Reshaping a minibinder's interface with a T5 Orf172 domain protein

A leucine on one of the target's helices formed a greasy knob in an otherwise mixed site, with acidic side chains on one side and a long loop on the other. The target was a bacteriophage T5 Orf172 DNA-binding domain-containing protein from Gammaproteobacteria, and its partner was a helical minibinder of 92 residues. All structures and changes in binding described here were computed, and none was measured.

Target sequence: MCMTTLPGSWIYILLSSSDYTRCKIGRTDGNPLIRFRNLRTGDPSLALHVAYYVPAKLASISKIESSIHYEFKDYRITNHEDTNSEWFRVEFEQAEMNIDYLLESFLDQELSNRSNIHLDIPTKMYESDLRDIYEPDLHDRSFAEWVLRNTEE

Starting binder: MKRLNKEELEKLRKALIELIRSAVREGDREYAYQLLDILDIADAAIEAVDEDDDEEIERLRKELKRQFAGVKDPMSPEMEELKDIFEEIFDD

In the starting model, the binder's first helix laid I17 and I20 against that leucine, target L111, while binder R21 and R25 paired with target D108 and E104. The second helix ran along the target loop containing I117, D120 and I121. Throughout, residues numbered above 100 are the target's and the rest are the binder's. Each trial was compared with the baseline, meaning the best design up to that point.

Trial 1 was R13->Q/I20->V/Y33->A. R13 had hydrogen-bonded to the backbone of target L111 while sitting near the like charge of R114, and I20 had rested on L111. Y33 had hydrogen-bonded to D120 and leaned against I121 and W146. In sum, the prediction was a setback. The variant could not be placed reliably on the target, so its contacts were unknown. Trimming I20 and removing the tyrosine ring probably cost buried surface on both helices.

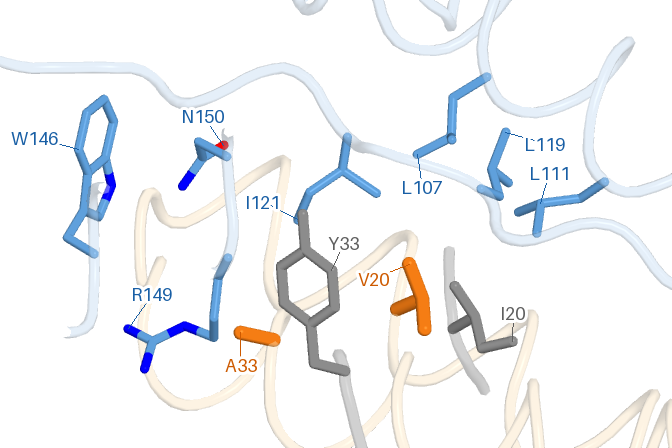
Y33->A and I20->V near target L111, I121 and W146, with old side chains in gray, new ones in orange and target residues in blue. Here and below, any dashes link polar atoms that lie close in one sampled model; some don't hold up in repeat predictions, and the text doesn't count them.

Trial 2 made E10->Q/R29->K/Y33->V. E10 had formed a salt bridge with target R114, R29 had lain against T123, and Y33 had engaged D120, I121 and W146. After these mutations, the binder was expected to bind more loosely. No dependable model of the complex emerged. Glutamine lacks the charge for the salt bridge and valine lacks the hydroxyl for D120, so either loss could have contributed.

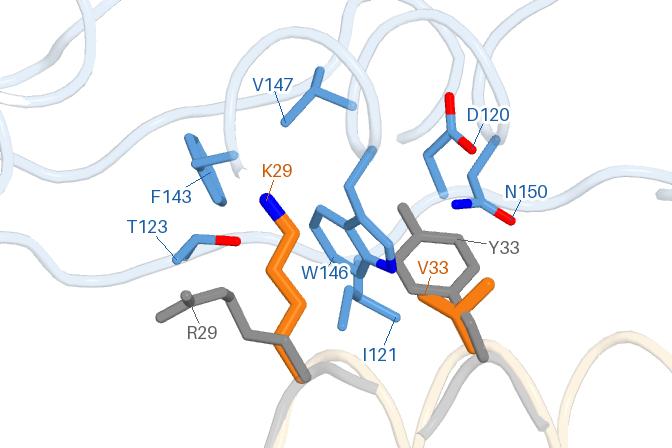
R29->K and Y33->V, superposed on the earlier design's pose, beside target D120, I121, T123 and W146.

Trial 3 tested I20->L/R25->K/D40->P. The original side chains had touched target L111, E104 and I117, respectively. Introducing the set decreased the predicted affinity, and the binding geometry became uncertain. The leucine and lysine were conservative substitutions, which left the proline as the natural suspect. Within helix 2 it would remove a backbone hydrogen bond and could distort the face presented to the target loop, although it was not tested alone.

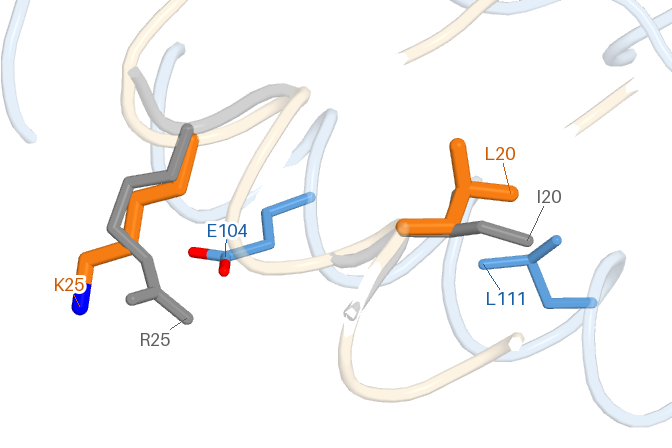
R25->K and I20->L, overlaid on the earlier design's pose, with target E104 and L111.

Trial 4 combined E10->L/I17->F/R29->K, altering the partner of target R114, an isoleucine resting on L111 and the arginine beside T123. This variant was predicted to bind less strongly. It found no convincing orientation, so there were no contacts to explain the result. A phenyl ring may have been too bulky next to L111, but the lost charge pair or the shorter side chain at position 29 could also have mattered.

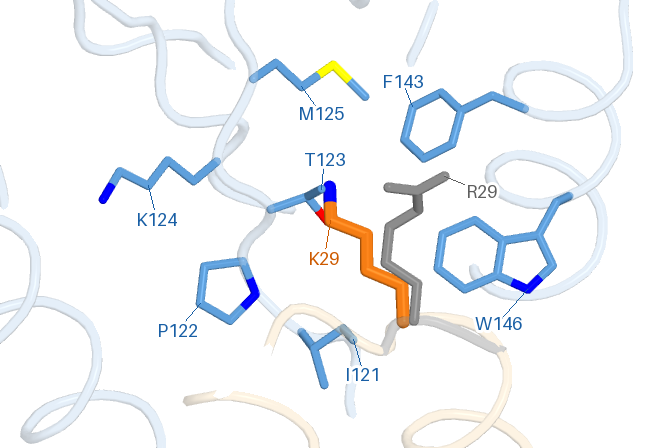
R29->K, placed on the earlier design's pose, among target I121, T123, F143 and W146.

Trial 5 examined R25->T/R29->H/A32->V. R25 had paired with target E104, R29 had contacted T123, and A32 had only grazed I121. Computed binding was diminished, and the starting design remained the baseline. The complex was again too uncertain to interpret. On chemical grounds, threonine could not replace the salt bridge, and giving up both arginines would reduce attraction to an acidic target.

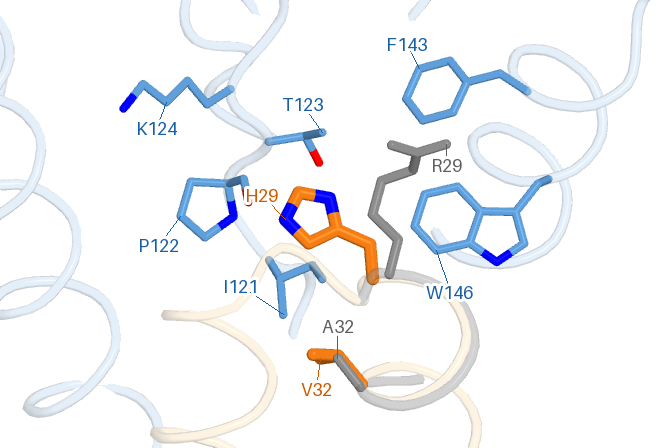
R29->H and A32->V, superposed on the earlier design's pose, near target I121, P122 and T123.

Trial 6 was R13->K/R21->K/D43->N. R13 had bonded to the backbone of target L111 close to R114, R21 had made a salt bridge with D108, and D43 had just brushed R114. The predicted result was a large improvement, and all three mutations entered the baseline.

K13 now lay against target S112 and hydrogen-bonded to its backbone, and the close approach to the positive R114 was gone. K21 kept the D108 salt bridge while also touching E104, and N43 settled against R114. Elsewhere, I17 reached S112 and L39 reached L111, although E10 lost its salt bridge and E18 came near the like-charged D108. The slimmer lysines may have let helix 1 seat better, with less repulsion from R114, but the gain could not be assigned to any one mutation.

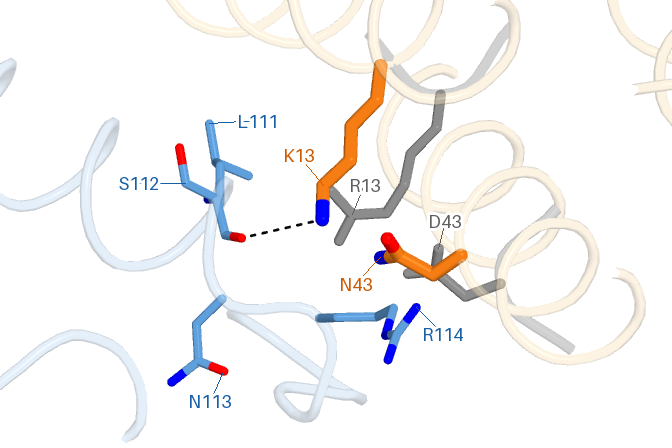
R13->K and D43->N beside target L111, S112, N113 and R114.

Trial 7 made V24->S/Y33->L/E47->D. V24 had nestled among target L107, I121 and P122, Y33 had bonded to D120 and covered I121, and E47 had made only glancing contact with R114. After the change, the binder was expected to hold more loosely than the new baseline. S24 hydrogen-bonded to the P122 backbone but gave up the valine's packing, L33 kept only I121, and D47 made no lasting contact. R29 also lost its hold on I121 and T123. New contacts from K21 to L107 and from A32 to I121 apparently did not make up for the weaker grip on the loop.

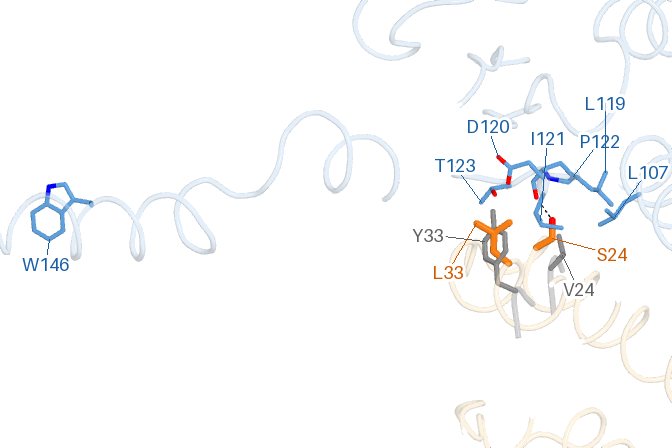
Y33->L and V24->S with target L107, D120, I121 and P122.

Trial 8 tested E18->R/R29->M/Y33->L. E18 had sat near target D108, R29 had rested on I121 and hydrogen-bonded to T123, and Y33 had held D120 and I121. Introducing these mutations sharply decreased the predicted affinity, leaving no trustworthy placement of the binder. An arginine near D108 was electrostatically reasonable. However, neither the methionine nor the leucine side chain could donate the hydrogen bonds to the loop, which may have outweighed any benefit.

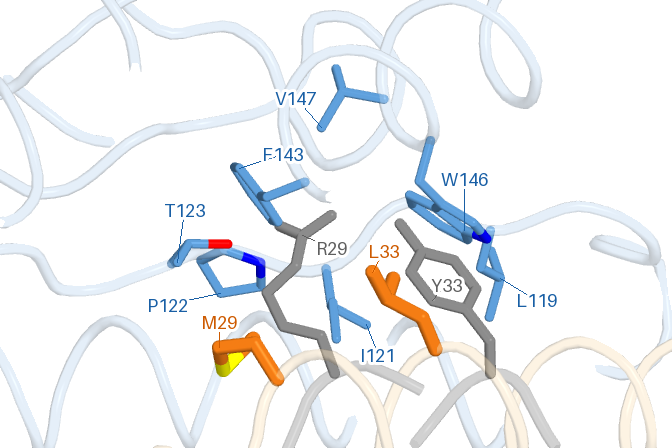
R29->M and Y33->L near target L119, I121, T123 and W146.

Trial 9 combined I17->T/K21->R/R29->F. I17 had touched target L111 and S112, K21 had spanned E104 and D108, and R29 had engaged I121 and T123. The variant was predicted to bind far less strongly, and its interface could not be modelled with confidence. Threonine would offer L111 less nonpolar surface, and phenylalanine could not keep the bond to T123. Arginine at position 21 had paired with D108 in the starting design, so its share of the loss was unclear.

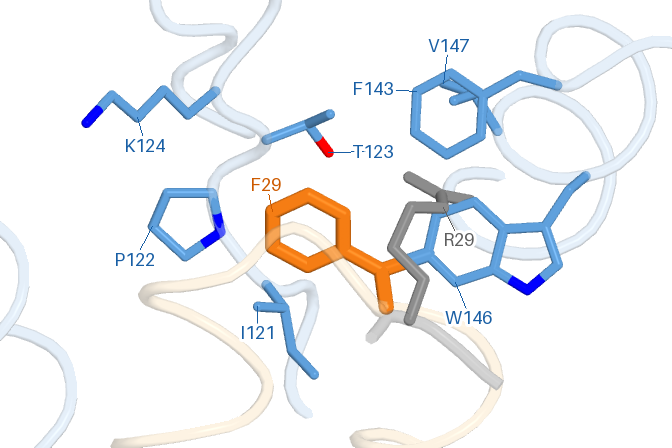
R29->F among target I121, T123, F143, W146 and V147.

Trial 10 put K13->R/I17->Q/K21->P into helix 1. K13 had bonded to the backbone of target S112, I17 had lain on L111 and S112, and K21 had paired with D108. Applied to the baseline, the set yielded a much looser binder in the prediction, with no well-defined docking. Proline would both remove the salt bridge and strain the helix, while glutamine would put a polar amide against the leucine. Either might have unseated this side of the interface.

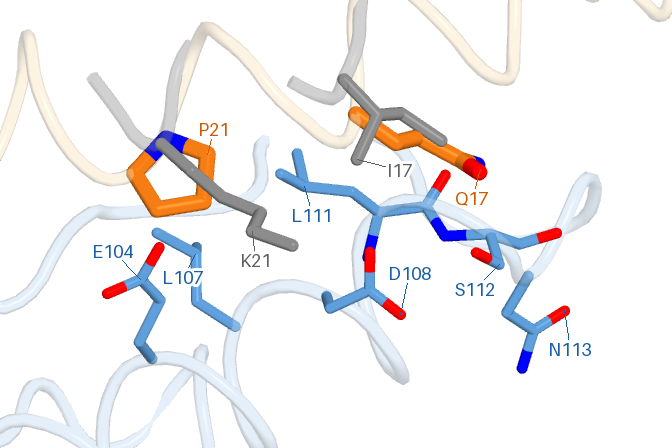
K21->P and I17->Q, overlaid on the earlier design's pose, facing target E104, D108, L111 and S112.

Trial 11 examined E18->M/R29->M/E30->N. E18 had been close to target D108, R29 had held I121 and T123, and E30 had no persistent partner. Computed binding was greatly diminished. M18 removed the like-charge pairing without making a contact, M29 lay against I121, T123 and W146, and N30 hydrogen-bonded to W146. Against those gains, the hydrogen bond to T123 disappeared, K13 and I17 lost their packing against S112, and K21 lost its packing against E104. The new contacts at helix 2 may have come at the expense of the seating of helix 1.

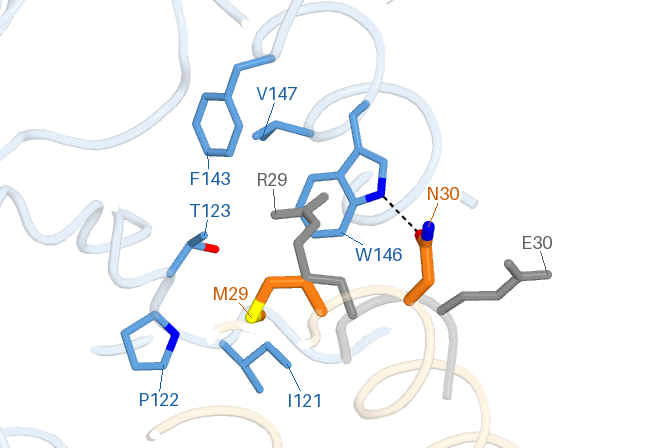
R29->M and E30->N beside target I121, T123 and W146.

Trial 12 was K11->A/E30->R/D37->E, all at positions that had made no sustained contact with the target. The prediction was an improvement, and these mutations were carried forward with those from trial 6.

A11 and E37 stayed out of the interface, but R30 engaged the target's C-terminal end. It made a main-chain hydrogen bond with the backbone of N150, lay along T151 and E153, and bonded to the E153 backbone. Nearby, R29 picked up V147 and Y33 picked up T151, while I17 let go of S112. A long, positive side chain plausibly suited this acidic tail better than glutamate had. The contacts therefore pointed to R30, though alanine and glutamate both favor helices and could have helped indirectly.

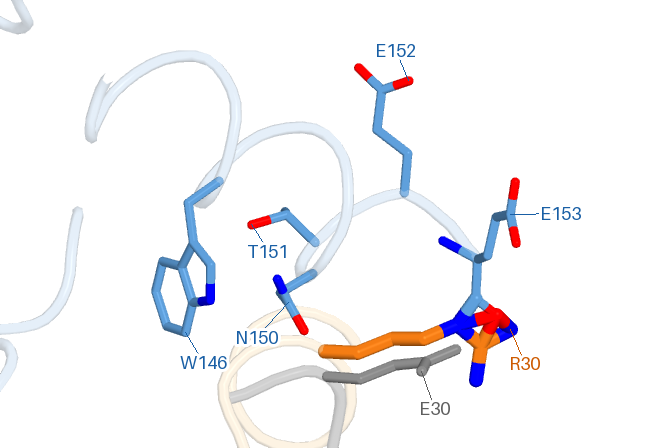
E30->R with target W146, N150, T151, E152 and E153.

Trial 13 made K14->Q/V24->S/I46->L. K14 had been free of the target, V24 had sat among L107, I121 and P122, and I46 had leaned on R114. After these mutations, the binder was expected to bind much more loosely than the updated baseline. Q14 remained unengaged, S24 again traded packing for a bond to the P122 backbone, and L46 lost R114. R29 gained packing against T123, while K13 lost its packing against S112. The serine's hydrogen bond was probably poor compensation for burying a hydroxyl in a nonpolar patch.

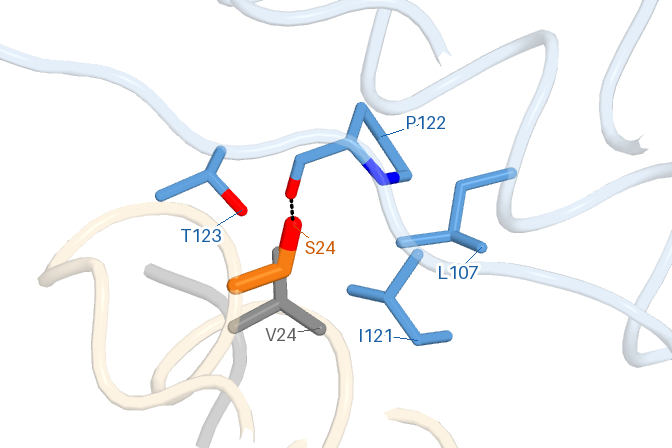
V24->S near target L107, I121, P122 and T123.

Trial 14 tested V24->S/I41->V/I46->L. It changed the same valine beside target L107, I121 and P122 and the same isoleucine on R114, now together with I41, which had no regular target contact. Introducing the set greatly decreased the predicted affinity. S24 and L46 behaved as before, and V41 stayed clear of the target. R29 came to rest against T123 but lost its hydrogen bond there, along with its contacts to I121 and W146. The repeated result cast suspicion on the shared mutations without separating them.

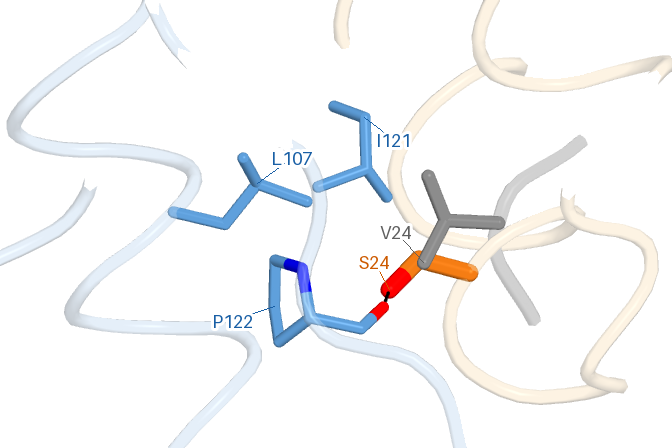
V24->S facing target L107, I121 and P122.

Trial 15 combined V24->S/D40->E/E51->R. V24 had occupied its nonpolar patch, D40 had skimmed target N116, I117 and H118, and E51 had lain outside the interface. This variant was predicted to bind far less strongly. S24 bonded to the P122 backbone and kept some contact with I121, E40 reached I117, and R51 found no partner. Packing was lost between K21 and E104, R29 and V147, and R30 and E153. Because I46 was intact this time, the result strengthened the inference that serine suited position 24 poorly.

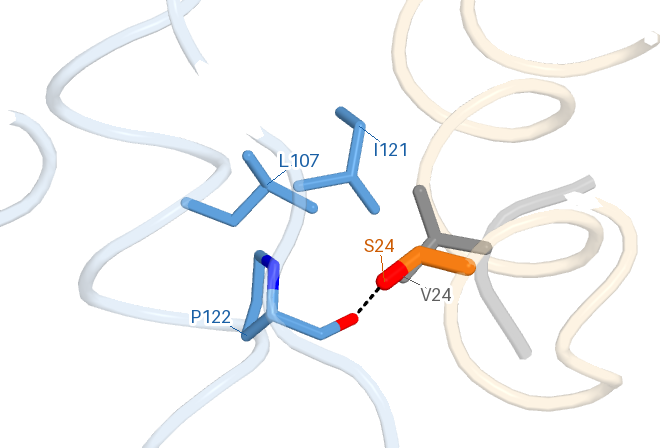
V24->S alongside target L107, I121 and P122.

Trial 16 introduced K13->N/Y33->M/L36->Y. K13 had held target S112, Y33 had bonded to D120 while touching I121 and T151, and L36 had rested on L119. Applied to the baseline, these yielded a far weaker predicted binder. N13 no longer engaged the target, and M33 kept I121 and T151 but lost D120. Y36 retained L119, bonded to its backbone and reached L111, while I17 gained D108 and R29 bonded to the I121 backbone. The added contacts were seemingly worth less than those surrendered at S112 and D120, though the bulkier Y36 may have carried a cost of its own.

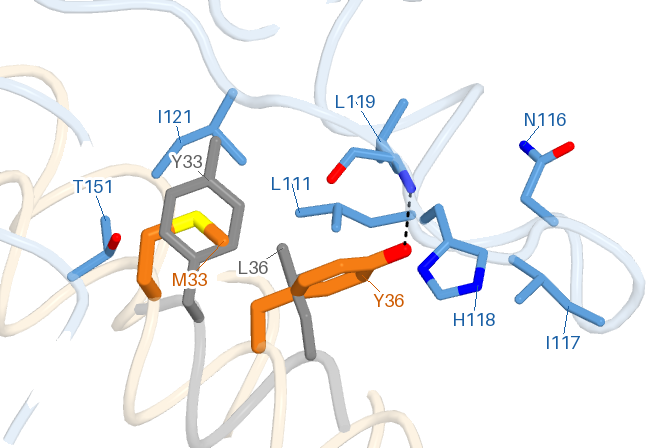
L36->Y and Y33->M among target L111, L119, I121 and T151.

Trial 17 examined Y33->E/D40->E/K62->E. Y33 had contacted target D120, I121 and T151, D40 had lightly touched the loop around I117, and K62, on helix 3, had no stable contact. Modelled binding was greatly diminished. E33 merely grazed I121, E40 lay against I117, and E62 remained unengaged. I17 gained D108 and S112, but R29 lost V147 and R30 lost its packing against E153. The likely trouble was that a carboxylate had replaced an aromatic ring near D120, while the whole binder had become more negative against an acidic target.

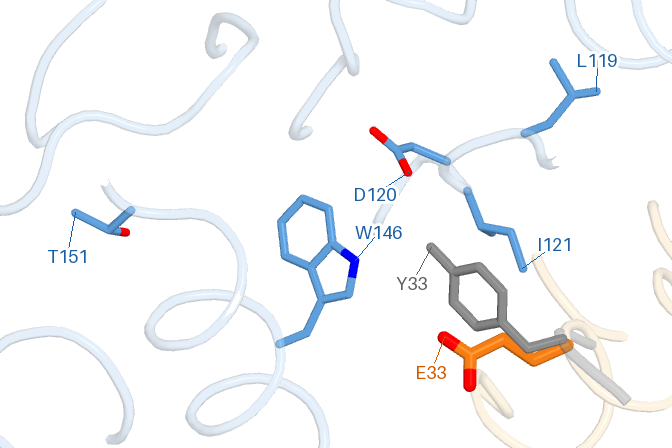
Y33->E near target L119, D120, I121, W146 and T151.

The best design overall was the one from trial 12, which carried K11->A/R13->K/R21->K/E30->R/D37->E/D43->N. It was predicted to bind far better than the starting design, and its interface was modelled with confidence.

Final binder: MKRLNKEELEALKKALIELIKSAVREGDRRYAYQLLEILDIANAAIEAVDEDDDEEIERLRKELKRQFAGVKDPMSPEMEELKDIFEEIFDD

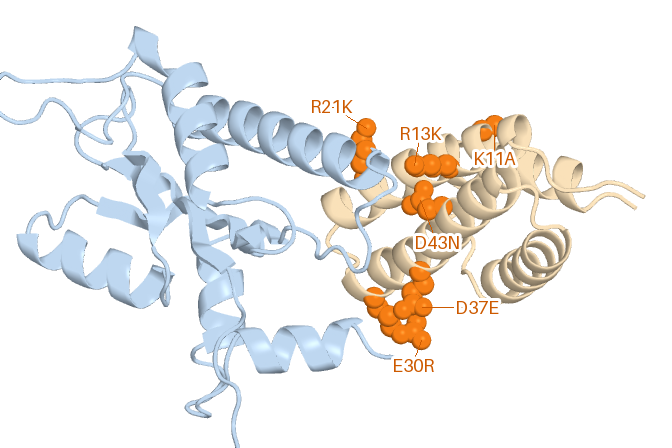
The whole final complex, with the target in pale blue, the binder in pale orange and the side chains that differ from the start as orange spheres.

Taken together, the predictions favored a nonpolar center bordered by positive charges and hydrogen-bond donors, although each preference was inferred from mutations made in groups. The center consisted of aliphatic side chains, with binder I17, I20 and L39 around target L111, L36 on L119, and V24 against L107, I121 and P122. Along helix 1, the favored design had lysine at 13 for the S112 backbone, lysine at 21 for D108 and arginine at 25 for E104. Along helix 2, it had arginine at 29 for I121 and T123, arginine at 30 for the acidic tail, and tyrosine at 33, offering a ring to I121 and a hydrogen bond to D120. N43 and I46 covered target R114.

The predictions went against every variant that put serine at 24, replaced I17, R29 or Y33, or placed a proline in an interface helix. They favored keeping that central packing and its neighboring hydrogen bonds intact while extending the interface at its edge, toward the target's C-terminal tail.